The target is KdpE, a bacterial transcriptional regulatory protein. The site lies across two of its helices and the neighbouring loops, where hydrophobic side chains, including a tryptophan, sit among polar and charged ones.

The target sequence is: MKRVLVVDDEPQLLRALQINLRAEGYTVTVASNGTEALHLAASRPPDVLVLDLGLPDIDGTEVIRGIRGWSDMPIVVLSARHGSTDKVEALDAGADDYVTKPFGLDELLARLRAVERRSVHAAPGGIIDAGDLHIDLGASTVTRSGERIHLTPREWAVLQALVAHRGRLVTQRELLHSVWGPAYGEEAQYLRVYMAQLRRKLEPDPASPRHLITEAGRGYRFEAAEPTAAPSTAAEEPKADGPSTTPT

The starting design is a helical minibinder of 64 residues: MEEKEKLLESAYKDLMRNKVSAREVALAFAKLLRKFKKQGVSKEDLREAFKLYFKYQEEYKAKQ

Structure prediction before any mutation:
Amino acid sequence: MKRVLVVDDEPQLLRALQINLRAEGYTVTVASNGTEALHLAASRPPDVLVLDLGLPDIDGTEVIRGIRGWSDMPIVVLSARHGSTDKVEALDAGADDYVTKPFGLDELLARLRAVERRSVHAAPGGIIDAGDLHIDLGASTVTRSGERIHLTPREWAVLQALVAHRGRLVTQRELLHSVWGPAYGEEAQYLRVYMAQLRRKLEPDPASPRHLITEAGRGYRFEAAEPTAAPSTAAEEPKADGPSTTPT
Amino acid sequence: MEEKEKLLESAYKDLMRNKVSAREVALAFAKLLRKFKKQGVSKEDLREAFKLYFKYQEEYKAKQ
């Protein structure tokens, strides 16, 4: 049985969500403010957090940041604001998805199922070494210079989708579809946020990525080969990654 | 508020000595923030206390 913590300062909405989510088989805990949410999340960690940003005591983005200090739990944000700035701020703080109020119950349930679905791909076994990165697809782990790197489930899903097509362009639409699901295709801001997070964790210099390459206006590519390696078979045009497309 | 800042710093030092998990650190600080709210601190003071909570939480994680 999945546990959900719902945080919103509107009592009627909290009660409605509690009743409806329980009818769908969730164990529901509620909080009406950010300090209570931080306490409940740490004392009885939920399987997913549903969080309103407009809380009376501290900003909901601060709640997200506080939780990300110790947990990768899925976080779905609710907000009354329609601006792209709020969406970017929530995702940058560590949210997995964003839902604008008013919302239908079916929409929220679909988003909850999407964030819960993340990790059970029976990935084909495989080890990918890329510079100082060691990526184990079977174990869903990555190390950098022998040190385990923590990725959130959504960060892992993005990395896995790129690594599965290593050396090849994955378009923005393909990547959104693969990681967030078939209803997604226009949310380029999600990808920009997650690629920045992945580069910060995995690249020696996030401003000059070696492996997590942006193909401007088109998408992204994972490059396993070292960019400075001189191939011994240069005349054969190896299929490895973008050296054939490097502008220099 | 300076008094609240000293409480957070003292709690951080105690938690470092006891080698608790990052979740236990988060729980201890969450309890303090809730106590401050019950004591009637302003929204501004509560946000300042949270900035310190976030700072100490990150410092603790970096040292583990």

All structures and binding outcomes here are computer predictions based on a modelled interface, not measurements. Each trial makes a replacement in the reference, meaning the best design so far. At the outset, the binder's second helix runs from target W70 past A42 and H39 to D57, while its third helix follows the target from P56 to G69.

What does R47K do in the binder's third helix? It gives a design expected to be a much stronger binder, which becomes the reference. The arginine only grazes target D57, I58 and D59, and the lysine keeps the positive charge but makes no lasting contact. The bulkier arginine tip may be awkward beside this loop, though the contacts do not explain so large a gain.

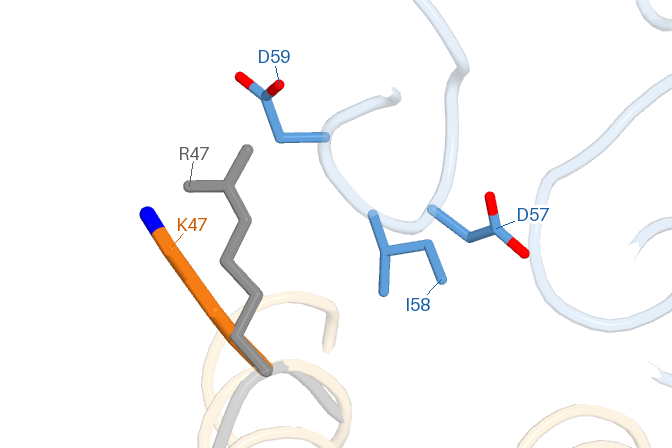
Binder replacement R47K, with the old side chain in gray, the new one in orange, and target D57, I58 and D59 in blue. Throughout, dashed lines are the polar contacts of just the one model drawn; the text goes by what most predictions agree on, which may be fewer bonds.

How does R23V, in the second helix, fare? A much weaker binder is expected, so R23 stays. The arginine hydrogen bonds to the backbone of target A42 and lies against P45 and W70. With valine, the binder cannot be placed on the target with confidence. A short, branched side chain presumably lacks the reach for these contacts.

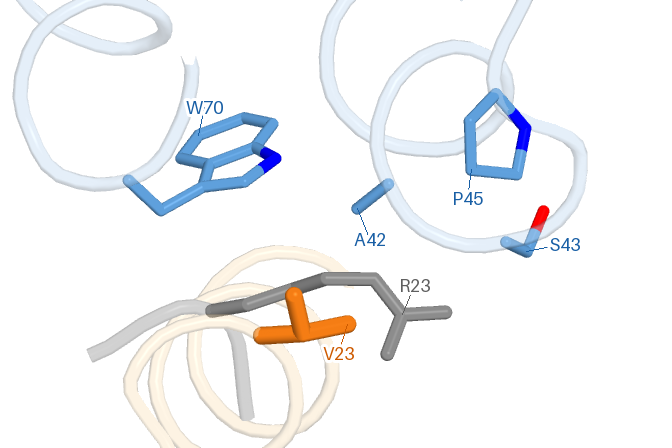
Binder replacement R23V, with target A42, S43, P45 and W70.

What comes of F54Q in the third helix? Predicted binding is about the same, and the reference is kept. The phenylalanine rests against target E62, R65 and G66, whereas glutamine only brushes them. This suggests that the aromatic ring adds little overall, despite its contacts.

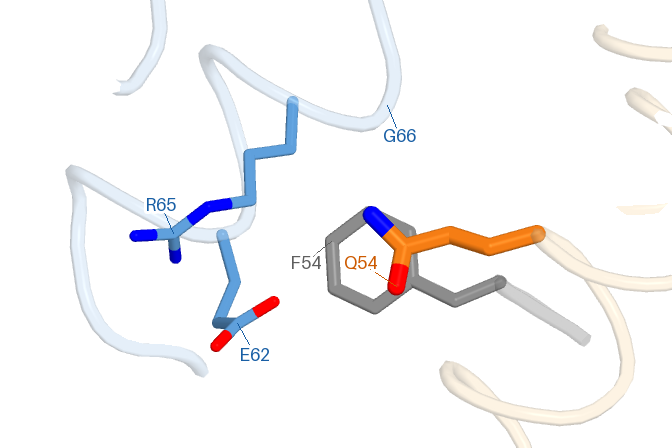
Binder replacement F54Q, beside target E62, R65 and G66.

What about L27V in the second helix? This design is expected to be a much weaker binder and is set aside. Leucine covers target A42 and S43, while valine reaches only A42. Both side chains are hydrophobic, so the likely problem is length: small target residues leave a gap that the binder has to fill.

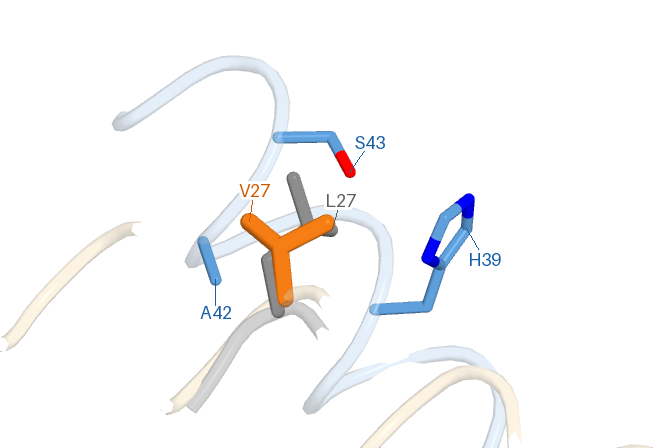
Binder replacement L27V, with target H39, A42 and S43.

How does the second helix take K37S? Expected binding hardly changes, and the reference keeps K37. The lysine hydrogen bonds to target N33 and lies against D57, forming a salt bridge with it. Serine gives these up for a faint touch on T35. Such polar contacts may be worth little because water can satisfy the same groups when the proteins are apart.

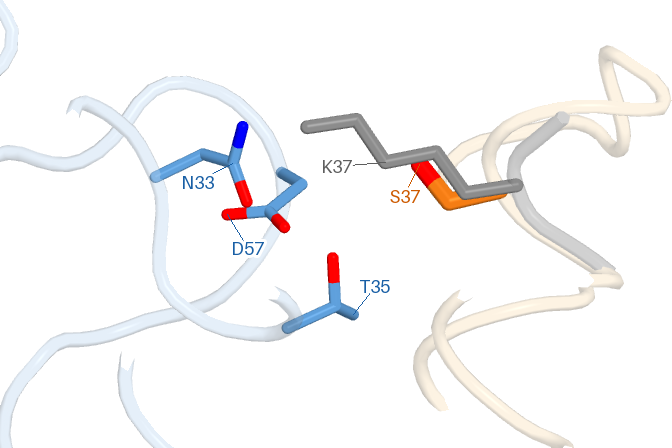
Binder replacement K37S, near target N33, T35 and D57.

Back in the third helix, what does F54L bring? The design is expected to be a stronger binder, and L54 joins K47 in the reference. Where phenylalanine contacts target E62, R65 and G66, leucine settles against R65 alone. Since glutamine makes no difference here, a compact hydrophobic group may suit this spot better than either a ring or an amide, perhaps by fitting the carbon stem of R65.

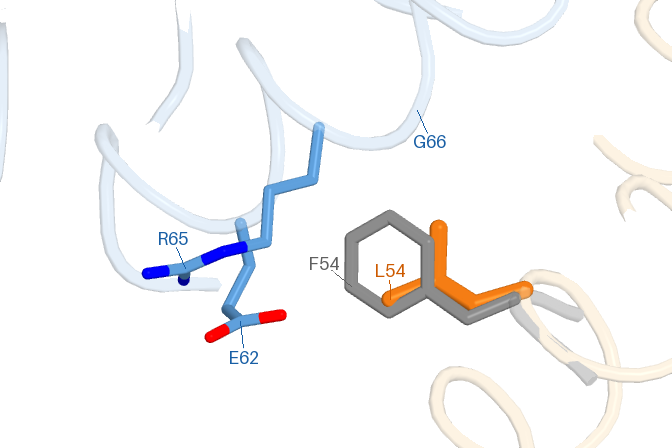
Binder replacement F54L, with target E62, R65 and G66.

What happens with L46Y, earlier in the same helix? The prediction is a weaker binder, so the leucine remains. In the reference it leans on target T35. Tyrosine hydrogen bonds to T35 and also reaches I58, but the added contacts bring no net benefit. The position may prefer leucine's shape to a long, rigid ring with a polar tip.

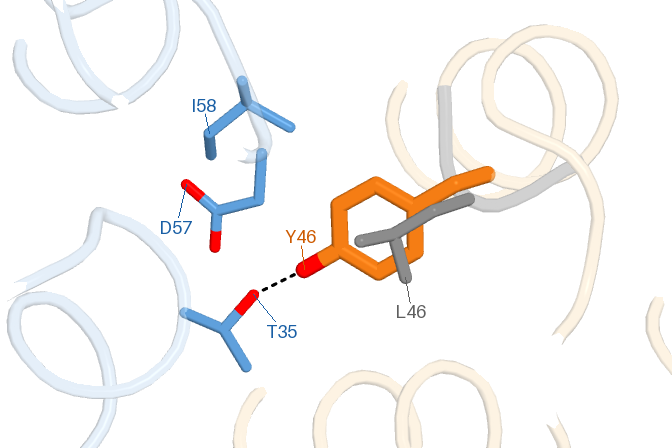
Binder replacement L46Y, beside target T35, D57 and I58.

Where does K37R leave the design? It is expected to bind about as well as the reference, which stands. In this second-helix position, arginine keeps the lysine's contacts with target T35 and D57, including the salt bridge, and adds one with N33. Together with the serine result, this points to a position tolerant of quite different polar side chains.

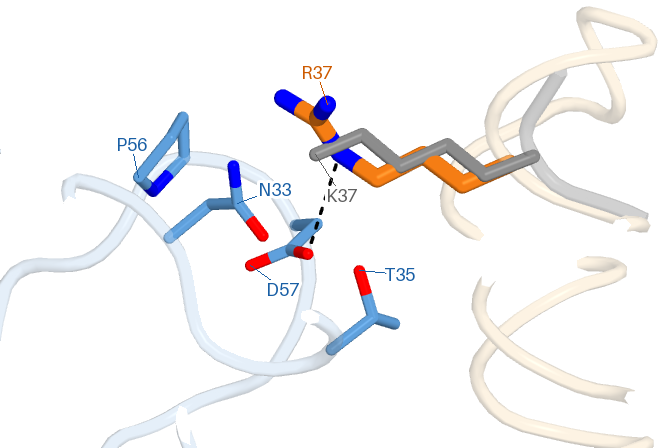
Binder replacement K37R, with target N33, T35, P56 and D57.

What is the effect of Y53N in the third helix? A weaker binder is expected, and the replacement is dropped. The tyrosine only skims target L38 and G66, and asparagine has no stable contact. One turn along, however, binder Q57 loses both its hydrogen bond to the backbone of target G66 and its contact with G69. The ring may therefore help hold this stretch of helix in place.

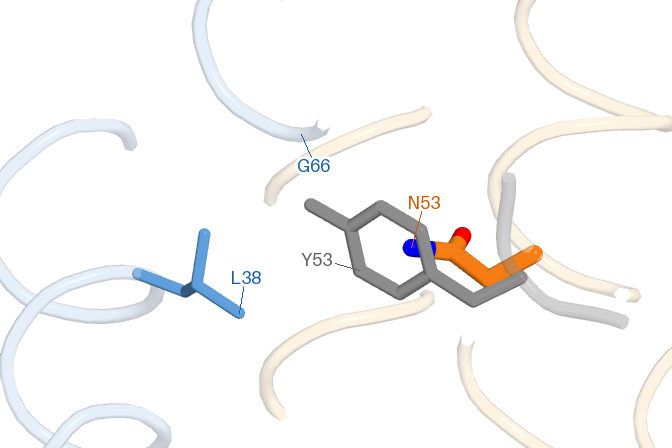
Binder replacement Y53N, near target L38 and G66.

How does R34D, a charge reversal in the second helix, turn out? Predicted binding stays roughly level, and R34 is retained. The arginine forms a salt bridge with target E36 and both hydrogen bonds to and rests on H39. Aspartate merely brushes T35. As at binder position 37, a convincing set of polar contacts appears to be dispensable.

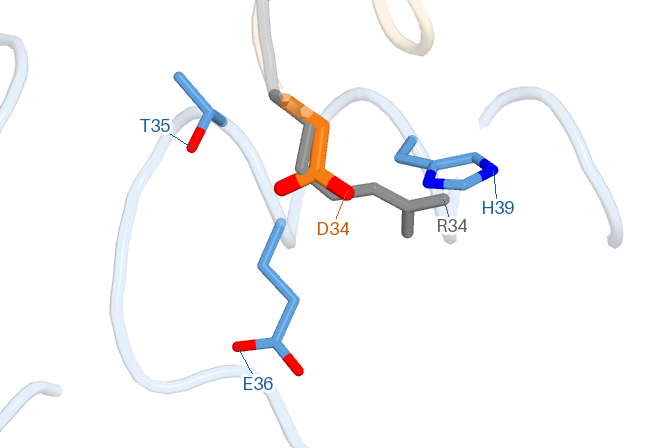
Binder replacement R34D, with target T35, E36 and H39.

What does R23P do to the design? It is expected to make a much weaker binder, so the reference is unchanged. Arginine bonds to the backbone of target A42 and fits against A42, P45 and W70, while the proline variant has no reliable bound position. Proline can disturb a helix, but the similar result with valine suggests that losing the arginine is explanation enough.

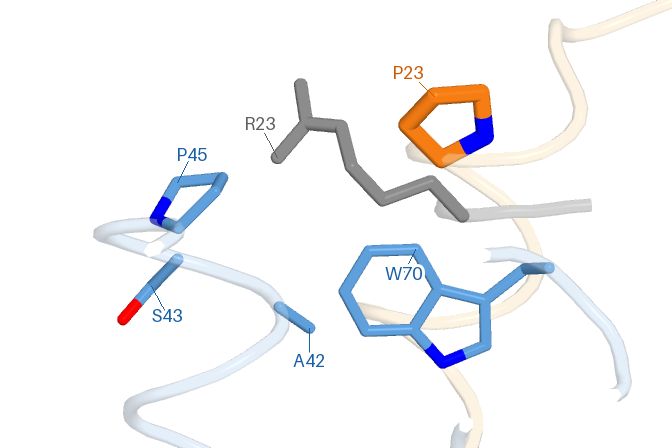
Binder replacement R23P, beside target A42, S43, P45 and W70.

And R23N, which puts a polar side chain there? This too is expected to be a much weaker binder, and arginine stays. Asparagine preserves the hydrogen bond to the backbone of target A42 and the contact with W70, but loses the close fit against A42 and P45. Across valine, proline and asparagine, the common deficit seems to be arginine's long reach over this patch, which a hydrogen bond does not make up for.

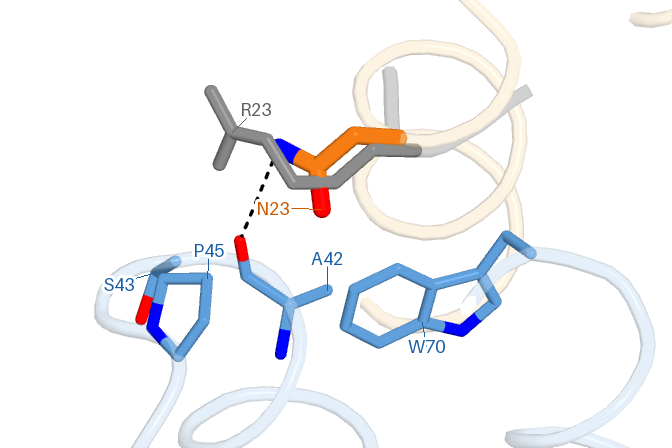
Binder replacement R23N, with target A42, S43, P45 and W70.

What follows from L46V in the third helix? The design comes out as a weaker predicted binder and is not kept. Leucine sits against target T35, which valine scarcely reaches. With both the larger tyrosine and the smaller valine doing worse, this position seems to need a hydrophobic side chain of intermediate size.

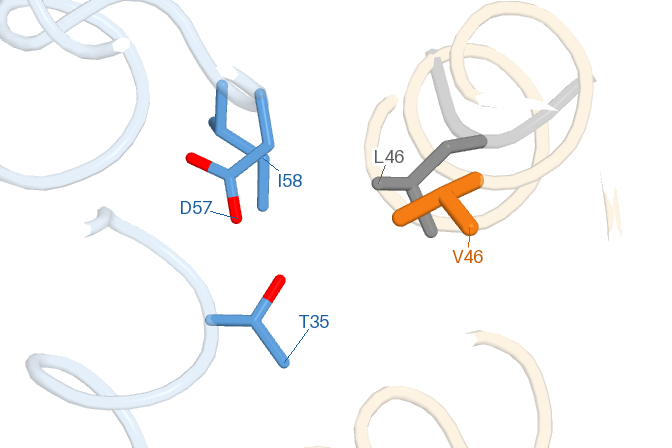
Binder replacement L46V, near target T35, D57 and I58.

How does L33N play out in the second helix? A much weaker binder is expected, so L33 remains. Leucine makes only glancing contact with target T35 and L38, and asparagine with T35 alone. Binder K37 also stops resting on target D57, though the serine trial suggests that matters little. These changes hardly account for the drop. The leucine may instead support the binder's own hydrophobic packing, where an amide would fit poorly.

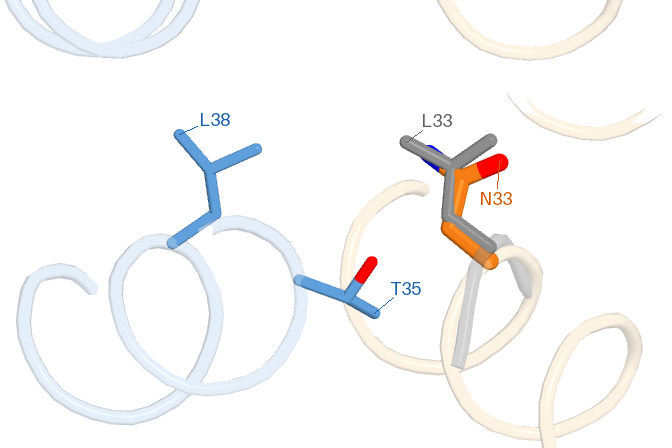
Binder replacement L33N, with target T35 and L38.

What about K31L, nearby in that helix? It is expected to yield a much weaker binder, and the lysine is kept. Both side chains lie against target H39, so the contacts leave the result unexplained. Lysine's charge or its preference for water may matter here.

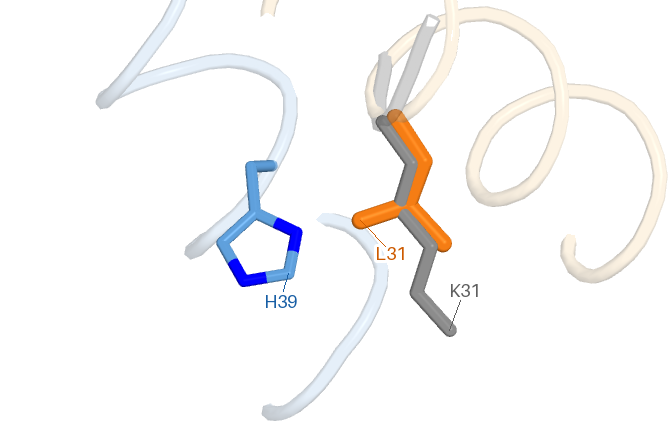
Binder replacement K31L, beside target H39.

What does K61Q do near the end of the third helix? Expected binding is essentially unchanged, and so is the reference. Lysine lightly touches target R68 and G69, while glutamine sits against G69 and hydrogen bonds to its backbone. At the rim of the interface, that bond may simply replace one with water.

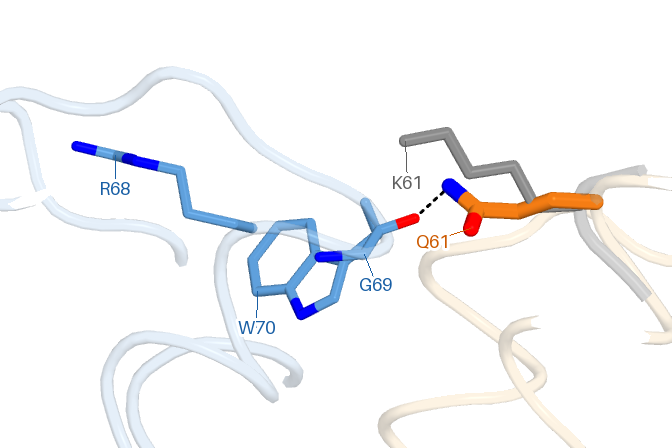
Binder replacement K61Q, with target R68, G69 and W70.

How does A30Y fare in the middle of the second helix? The result is expected to be a weaker binder, so alanine stays. Alanine nestles against target L38 and H39. Tyrosine keeps those contacts, adds A42, and hydrogen bonds to W70 and the backbone of G66.

The rest of the interface shifts too. Binder K51 and L54 gain contact with target E62, binder Q57 moves its hydrogen bond from the backbone of target G66 to that of R65, and binder K37 no longer rests on target D57. The large ring probably forces a less favorable seating of the helices, despite the extra contacts.

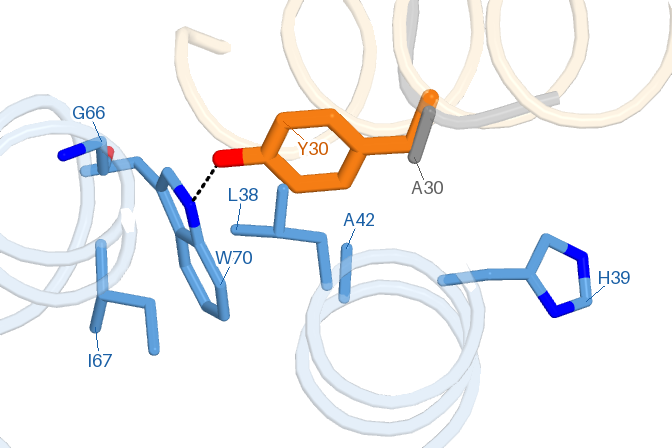
Binder replacement A30Y, among target L38, H39, A42, G66, I67 and W70.

What happens with L15G in the binder's first helix? The design is expected to be a stronger binder and becomes the reference. Neither residue has a lasting contact with the target, and the gains appear in the third helix. Binder Q57 adds a hydrogen bond to the backbone of target R65 and a contact with G66, while binder K61 settles onto target G69. The effect is presumably indirect, with removal of the leucine letting the helices adjust.

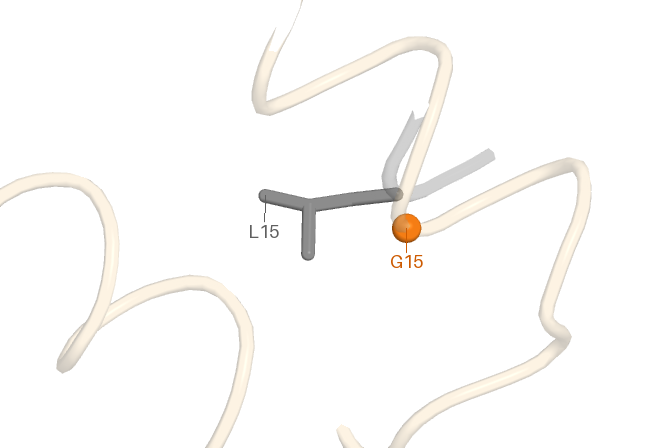
Binder replacement L15G, with no target residue close enough to be drawn.

The best design overall carries R47K, F54L and L15G. It is expected to be a much stronger binder than the starting design, and its interface is predicted with confidence.

Its sequence is: MEEKEKLLESAYKDGMRNKVSAREVALAFAKLLRKFKKQGVSKEDLKEAFKLYLKYQEEYKAKQ

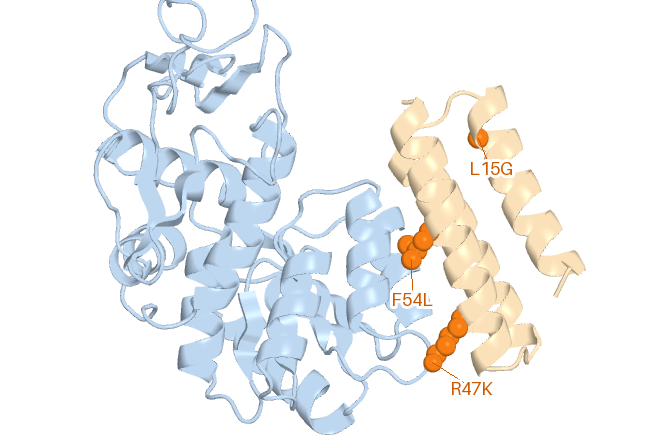
The whole final complex, with the target in pale blue, the binder in pale orange, and the side chains that differ from the start as orange spheres.

So what does KdpE want from a binder? Along the binder's second helix, the predictions favor arginine at 23 to span target A42, P45 and W70, leucine at 27 to cover target A42 and S43, and a small alanine at 30 against target L38 and H39. Along the third, they favor leucines at 46 and 54, against target T35 and R65 respectively, with binder Q57 bonding to the target backbone nearby. They also favor binder K31, L33, K47, Y53 and G15, for reasons that direct contacts do not settle.

The changes to avoid, according to the predictions, are shortening binder positions 23, 27 or 46, putting tyrosine at 30 or 46, swapping L33 or Y53 for asparagine, and replacing K31 with leucine. Binder positions 34, 37 and 61 tolerate the polar alternatives tried. At this site, predicted binding seems to depend more on side chains of a fitting size and shape than on extra hydrogen bonds or salt bridges.